Q: What is the target, and where does the binder sit on it?

A: It is a lectin from the fungal family Hericiaceae, possibly one domain of the full protein. The binder, a nanobody, is modelled against a helix and the loops and strands beside it.

Q: Here is the target sequence: MAYTMNVRVYQRNTSDWYNLIEKAVYSEASWGLAFDEHVLRMTGSGTSGTLRFVNAAGNYFIVALGVHNYKPWLDIAIDLGPTDTCVKTHPEWYTDGTQRAEARWSQWNTVDRKDGKGATLNTYITKEADHQYWVNIVIG

The starting nanobody, numbered sequentially rather than by an antibody scheme, is: QLQLVESGGGLVQAGGSLRLSCTASGSVSGMGWFRQGPGKEREFVAYISWSTGSTYYADSVKGRFTISRDNAKNTLYLQMNSLKSEDTAVYYCAAEVSSRRGADVWGKGTRVTVSS

Folding the sequences together gives this model.
């Protein structure tokens, strides 16, 4: 059973711009691009993707999203350093006993974070149809 | 072939308690409970990891439900307290044999009805 997440990024503070610098996947998934959406295509449940952002000040965060037990989940990892890449961080959502594993198991569909430097980060599902989901990432 | 058999469902008044059981016929890496209410999609309730004992709960049941296991009987339990009408559902035991895809094996379910 295939799933698709269509992800749009909105940045409210244009003087503190974040760039997407890394994408990764877990299991049988892939990232694509359709105009202004990052499209995560997943071949089934148990798959996920991550997107890593940084601003000029070197502030990093990662948005994680996937499907667990046939329903979507979202999370945001904040207060990351430059070596906390998607490749290094993504497995933590699959590591027993972590807060990140809780986001996946509990299938959070709205996540709000404020990092240690005051950046406001939100991600949420805006629409679902069959096995397609539309997701906003809002920075600022 | 791994089989899961649930029991313990029934009719209970709001505010009451029930204990569900699920016996597995073989090795598992973790087990959990899911439920499907009338006209609703199946949803996660609780999970326990066999290797670490870590537990996870859906927000709607935290503080009211407790997941546990008995290794000698290869049996999973769900203690449900302070039951509400919205807890009415078929409860499914699920087991993770391969840790990659989540729940790999499902029981046939046991019905819980919470009356006012």
């Amino acid at each position: 059973m295939a799933y698709t997440m269509n992800v749009r990024v909105y940045q409210r503070n244009t003087s503190d711009w974040y760039n997407l610098i890394e994408k990764a996947v877990y299991s049988e998934a892939s990232w694509g691009l359709a105009f202004d959406e990052h499209v995560l295509r997943m071949t089934g449940s148990g798959t996920s993707g991550t997107l890593r952002f940084v601003n000029a000040a070197g502030n990093y965060f990662i948005v994680a999203l996937g499907v667990h037990n046939y329903k979507p989940w979202l999370d945001i990892a904040i207060d990351l350093g430059p070596t906390d890449t998607c490749v290094k961080t993504h497995p933590e959502w699959y590591t027993d006993g972590t807060q990140r594993a809780e986001a996946r198991w509990s299938q959070w569909n709205t996540v709000d974070r404020k990092d240690g430097k005051g950046a406001t980060l939100n991600t949420y599902i805006t629409k679902e149809a069959d096995h397609q989901y539309w997701v906003n990432i809002v920075i600022g | 072939q791994l089989q899961l058999v649930e029991s313990g469902g029934g009719l209970v008044q709001a505010g009451g308690s029930l204990r569900l059981s699920c016996t597995a016929s073989g090795s598992v890496s973790g087990m959990g409970w899911f439920r499907q209410g009338p006209g609703k999609e199946r949803e996660f309730v609780a999970y326990i990891s066999w290797s670490t004992g870590s537990t996870y709960y859906a927000d709607s049941v935290k503080g009211r439900f407790t997941i546990s296991r008995d290794n000698a009987k290869n049996t999973l339990y769900l203690q449900m307290n302070s039951l509400k009408s919205e807890d009415t559902a078929v409860y499914y035991c699920a087991a993770e044999v391969s840790s990659r895809r989540g729940a790999d094996v499902w029981g046939k379910g046991t019905r819980v009805t919470v009356s006012s």

How are variants judged?

A: Structures and binding changes alike are computed by a model, not measured. Each variant is built on the best design so far, the reference, and compared with it.

Q: What happens with Y56L and A103I in the binder?

A: Y56 hydrogen-bonds to the backbone of target G97 and rests against A101 and E102, while A103 has no steady contact. The variant scores far below the reference, and the model cannot place it reliably. Losing the tyrosine's ring and hydroxyl may be responsible, though A103I could contribute.

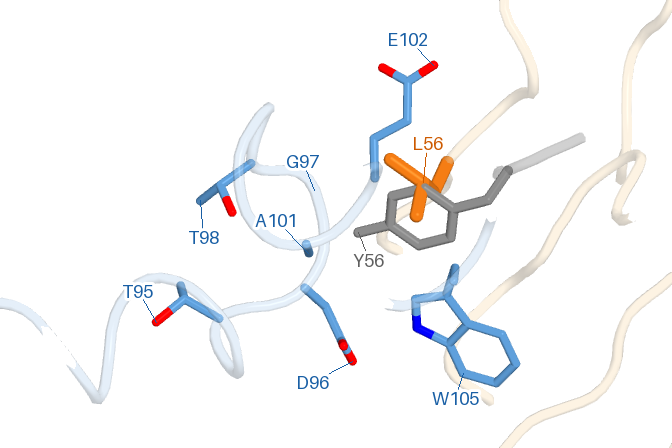
Y56L near target G97, A101 and E102, with the old side chain gray, the new one orange and target residues blue. Dashes in these pictures mark polar contacts in a single prediction; the text goes by what most predictions agree on, which may be fewer bonds.

Q: And Y47N with S54D?

A: Y47 lies against target W105, and S54 grazes target G97. Predicted binding is greatly reduced, with no dependable pose. Asparagine probably covers the tryptophan poorly, and the new aspartate might repel target D96.

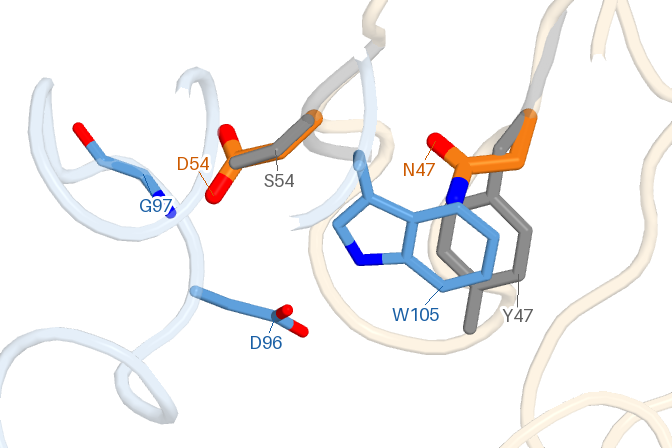
Y47N and S54D laid onto the earlier pose, with target D96, G97 and W105.

Q: What about R100Q?

A: R100 hydrogen-bonds to target S27 and forms a salt bridge with E28. Predicted binding is essentially unchanged, so the reference stays. Q100 instead bonds through its backbone to target Y26, suggesting that the salt bridge is dispensable.

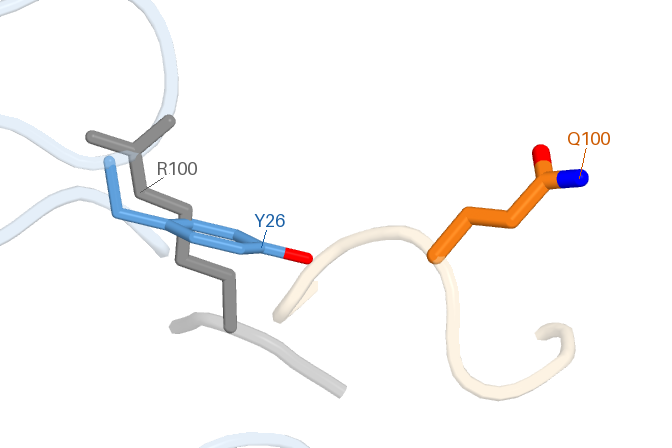
R100Q beside target Y26, with the old binder laid onto the new pose.

Q: And R100L?

A: This replaces the same partner of target S27 and E28, and computed binding goes down. No reliable pose emerges. Since glutamine is tolerated, this spot seems to prefer a polar side chain to a hydrophobic one.

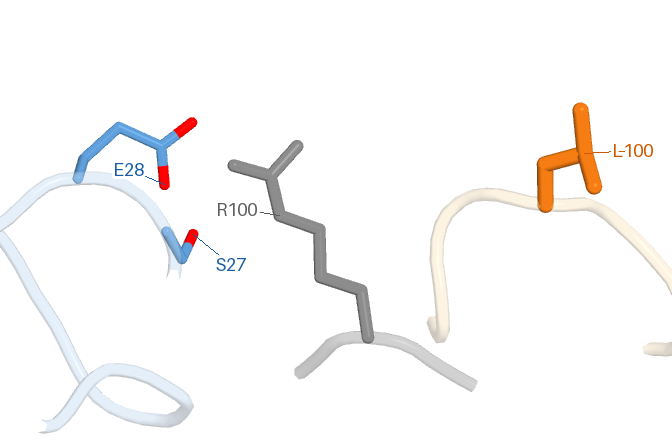
R100L laid onto the earlier pose, with target S27 and E28.

Q: How does S49A with R100G fare?

A: S49 touches and hydrogen-bonds to target D96, while R100 holds target S27 and E28. The pair scores far below the reference, and its placement is uncertain. Both swaps remove polar groups, and glycine may also loosen the binder's loop.

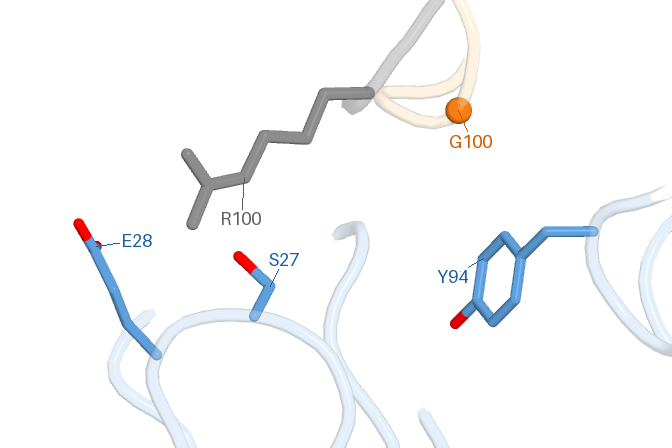
R100G with target S27, E28 and Y94.

Q: What about G30T with R100D?

A: G30 has no steady contact, and R100 again pairs with target S27 and E28. Computed binding drops sharply, leaving no trustworthy pose. Aspartate could repel E28, but added bulk at binder position 30 may matter too.

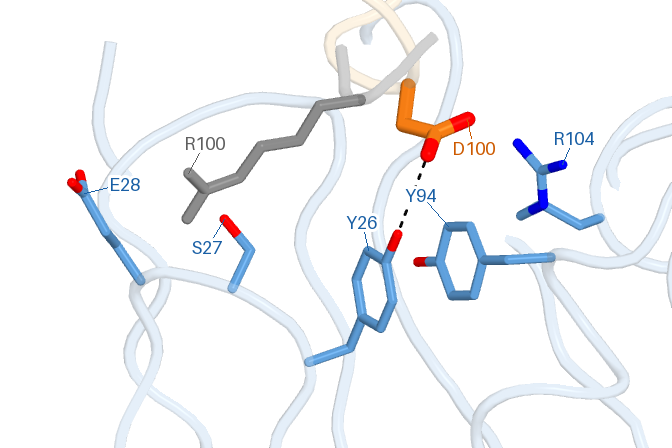
R100D with target Y26, S27, E28, Y94 and R104.

Q: What do S49G and R101P do?

A: S49 hydrogen-bonds to target D96, and R101 only brushes target G46. Predicted binding is improved, and this variant becomes the reference. G49 lightly touches target D96 and G97, while P101 rests on target Y94 and makes a backbone bond to Y26. Binder W50 and S51 gain backbone bonds to D96, as does R42 to target K71. Glycine may let its loop settle around D96, and proline may stiffen the other loop, but their effects are not separated.

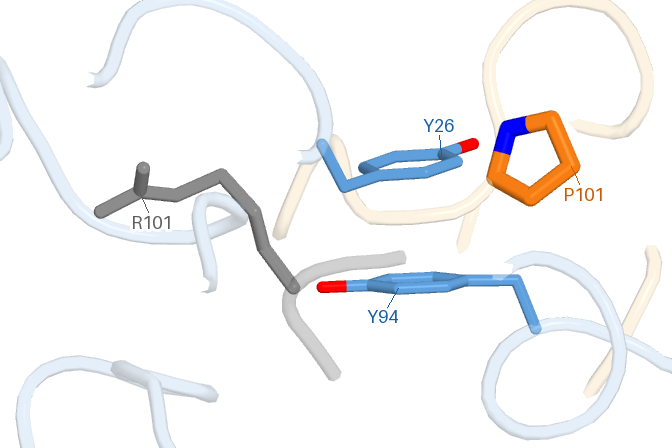
R101P with target Y26 and Y94, the old binder laid onto the new pose.

Q: And V97N?

A: Binder V97 has no steady target contact. The variant scores above the reference and replaces it. N97 makes no steady contact either, but binder Y47 now leans on target G97, A101 and E102. Hydrogen bonds from Y47 to target D96 and from Y56 to the backbone of target T98 disappear. The effect seems indirect, and the contacts do not reveal its cause.

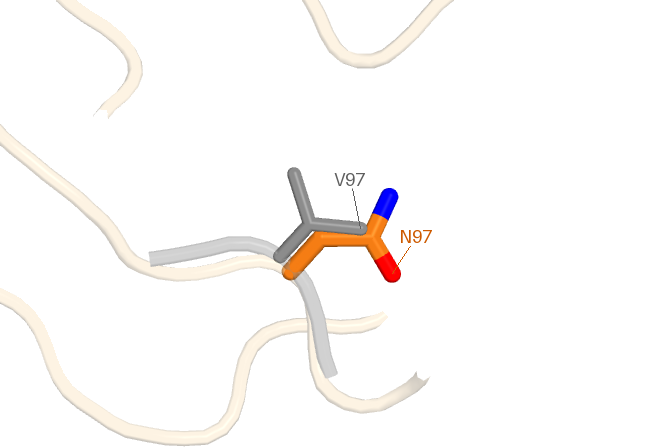
V97N, with no target residue close enough to draw.

Q: What about G30Q with G49K?

A: Both glycines skim target D96, with G30 also near W105 and G49 near G97. Predicted binding is greatly reduced, and the pose is unresolved. Long side chains probably lack room at one or both positions.

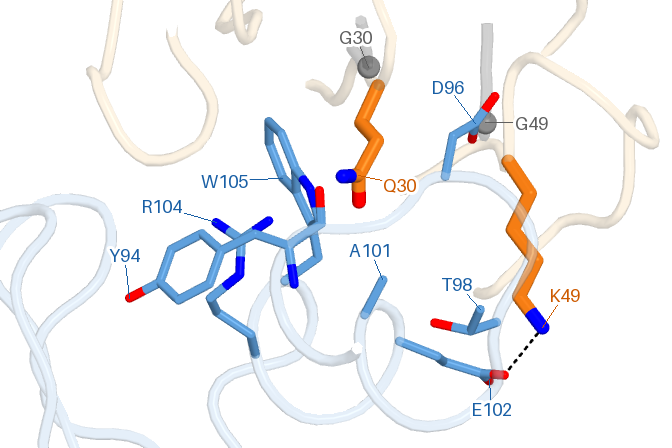
G30Q and G49K amid target Y94, D96, R104 and W105.

Q: And G30H alone?

A: G30 has just those light contacts with target D96 and W105. Computed binding goes down steeply. H30 bonds to the backbone of target Y94 and presses on T95, D96 and W105. However, binder Y47 loses target G97 and A101, and Y56 loses its bond to G97. The added bulk appears to gain local contacts by displacing more valuable ones.

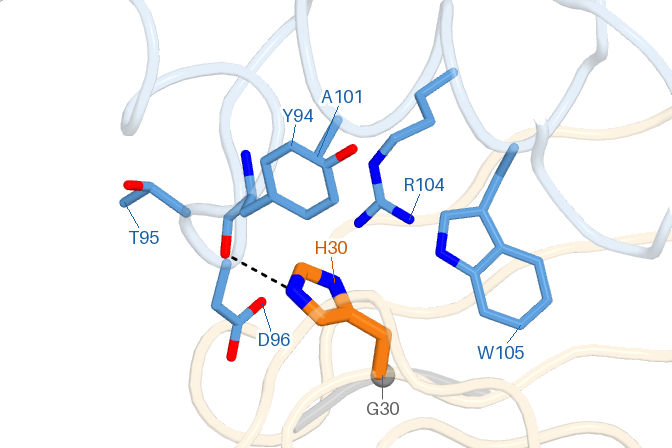
G30H with target Y94, T95, D96 and W105.

Q: How does Y56N with E96M fare?

A: Y56 bonds to the backbone of target G97 and touches E102. Binder E96 forms a salt bridge with target R104 and lies against W105. The variant scores far below the reference, without a reliable pose. It gives up both an aromatic ring and a charge pair, and either loss could explain that.

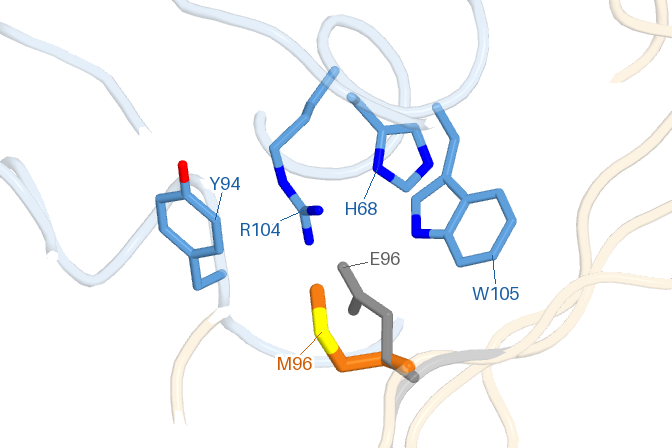
E96M laid onto the earlier pose, with target H68, Y94, R104 and W105.

Q: What about G49S with P101R, the starting residues?

A: G49 grazes target D96 and G97, and P101 makes its backbone bond to target Y26. Predicted binding is reduced by a wide margin. S49 touches target D96 and R101 touches Y94, but binder Y47 loses its hold on G97 and A101. This supports the glycine and proline as a pair, without showing which matters more.

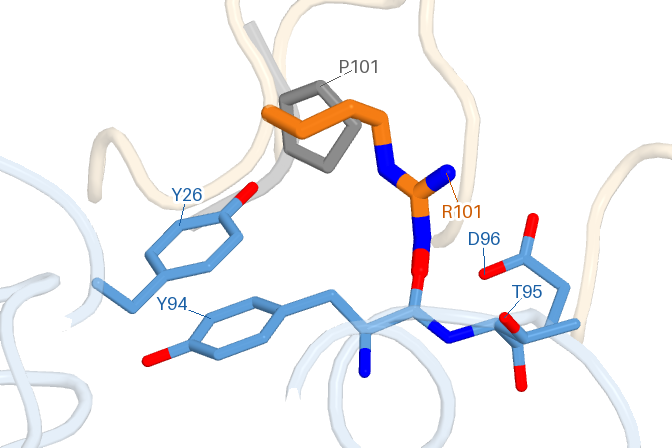
P101R with target Y26, Y94, T95 and D96.

Q: And N97L with D104E?

A: N97 has no steady contact. Binder D104 hydrogen-bonds to target S45, H68 and the backbone of N69, a residue it also touches. Computed binding goes up, and both swaps enter the reference. E104 keeps those bonds, adds one to the backbone of target G46, and fits against S45, G46 and H68. L97 still has no steady partner. Glutamate's extra reach is a plausible reason, though leucine may help indirectly.

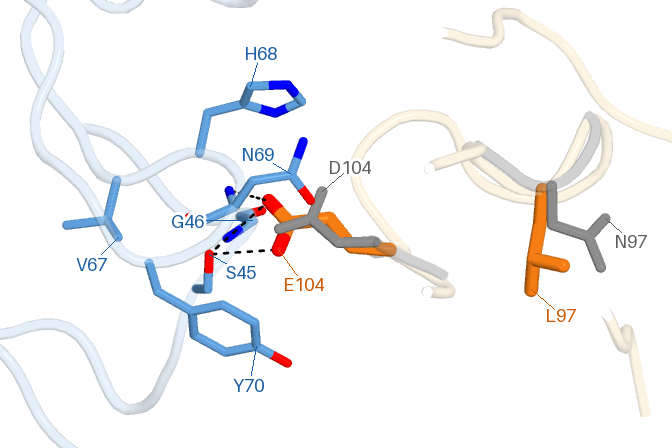
D104E and N97L, with target S45, G46, H68 and N69.

Q: What do G30R and G49T do?

A: They replace the glycines that lightly touch target D96, G97 and W105. The variant scores far below the reference. R30 forms a salt bridge with D96 and bonds to the backbone of target Y94, but sits near the positive target R104. T49 touches D96, while binder W50 loses its bond there and Y47 slips off G97 and A101. Crowding again seems likely, perhaps worsened by repulsion.

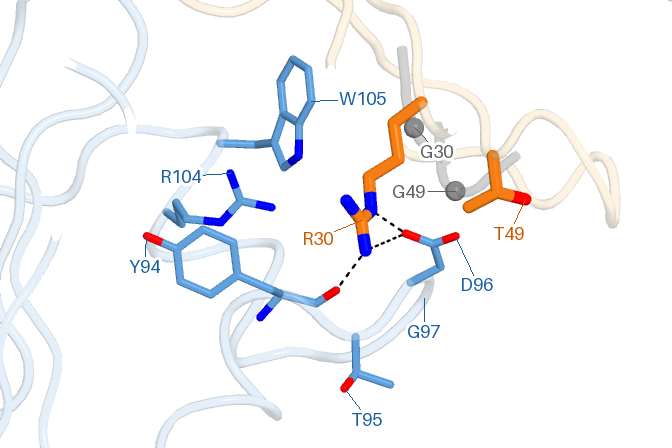
G30R and G49T with target Y94, D96, G97, R104 and W105.

Q: What about S51L with E104D?

A: S51 bonds to target D96 through both backbone and side chain, and E104 engages target S45, G46, H68 and N69. Computed binding falls a long way. L51 keeps only the backbone bond, and D104 loses G46 and the close fit against S45 and H68. The missing hydroxyl and the shorter acid may both cost something.

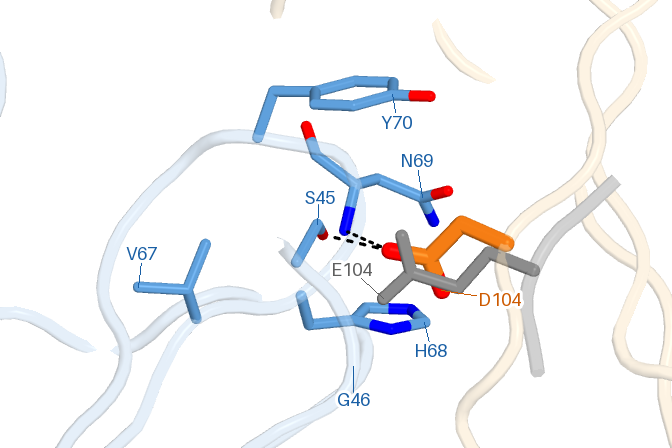
E104D with target S45, G46, H68 and N69.

Q: And M31I with T52N?

A: M31 brushes target W105, while T52 sits against target D96 and bonds to it through backbone and side chain. The variant scores about level with the reference, so neither swap is kept. I31 still brushes W105, and N52 bonds to the backbone of target G97. That bond, plus a new one from binder Y47 to D96, may offset the lost contacts.

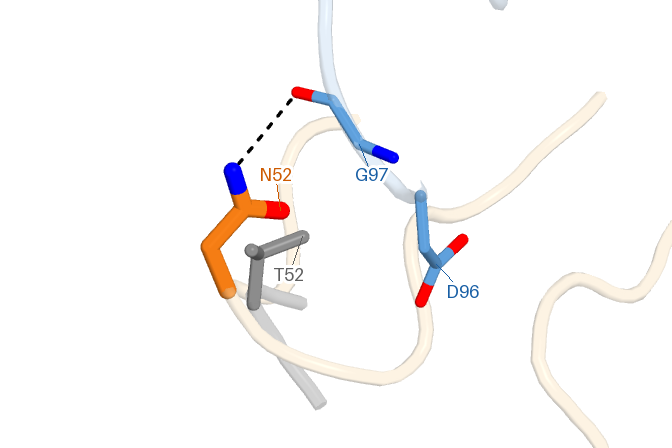
T52N with target D96 and G97.

Q: How does T52H with A94F fare?

A: T52 holds target D96, and binder A94 lies against target W105. Predicted binding is strongly reduced. H52 keeps the backbone bond to D96 but lacks the side-chain one, and F94 touches target H68 as well as W105. Binder Y47 loses G97 and A101, so either new ring may be nudging the interface out of alignment.

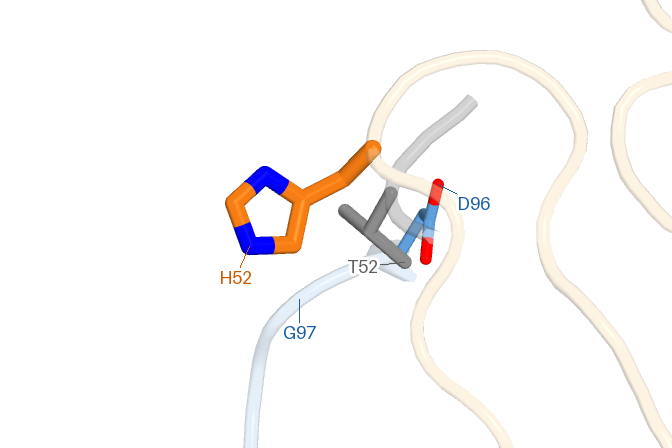
T52H with target D96 and G97.

Q: What about T52N with E96S?

A: T52 bonds to target D96, while binder E96 pairs with target R104 and touches W105. Computed binding goes down sharply. N52 again shifts to target G97, and S96 only grazes D96, R104 and W105. Binder S29 and G30 gain bonds to D96, but Y47 and W50 lose contacts. Since T52N is tolerated alongside M31I, the lost salt bridge is the likelier cause, though E96S never appears alone.

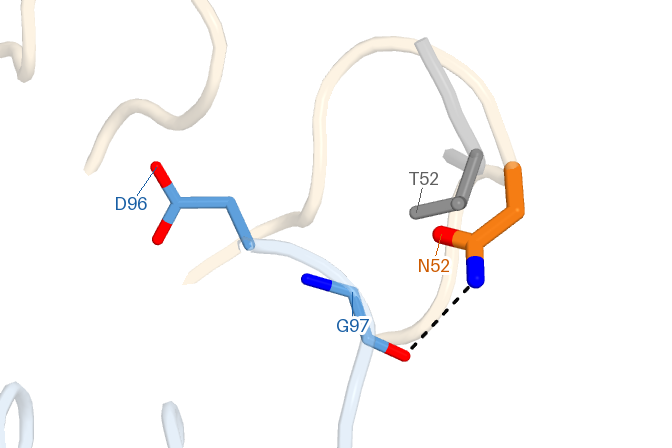
T52N beside target D96 and G97.

Q: Which design comes out best overall?

A: The one carrying S49G, V97L (by way of N97), R101P and D104E. It scores far above the start, and its interface is predicted with confidence. Its sequence is: QLQLVESGGGLVQAGGSLRLSCTASGSVSGMGWFRQGPGKEREFVAYIGWSTGSTYYADSVKGRFTISRDNAKNTLYLQMNSLKSEDTAVYYCAAELSSRPGAEVWGKGTRVTVSS

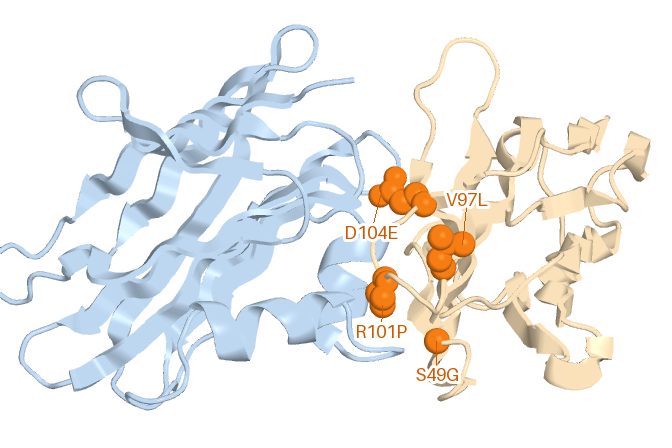
The whole final complex, target pale blue and binder pale orange, with side chains that differ from the start as orange spheres.

Q: So what does this target want from a binder?

A: The predictions favor aromatic cover around the target's helix, with binder F34, F44 and Y47 on W105, and Y47 and Y56 along G97, A101 and E102. They favor surrounding target D96 with hydrogen bonds from the backbone of binder residues 50 to 52 and the hydroxyls of S51 and T52.

Two binder glutamates suit the site: E96 opposite target R104, and E104 reaching S45, G46, H68 and N69. Binder position 100 appears to prefer a long polar side chain, charged or not, and proline at 101 does well together with glycine at 49. Position 97 seems to act indirectly.

The predictions disfavor bulk at binder position 30, and probably at 49. Variants that trim Y47 or Y56, neutralize E96, or put rings at 52 and 94 also score poorly, though each involves paired swaps. Extra contacts tend not to raise predicted binding when they pull binder Y47 away from target G97 and A101.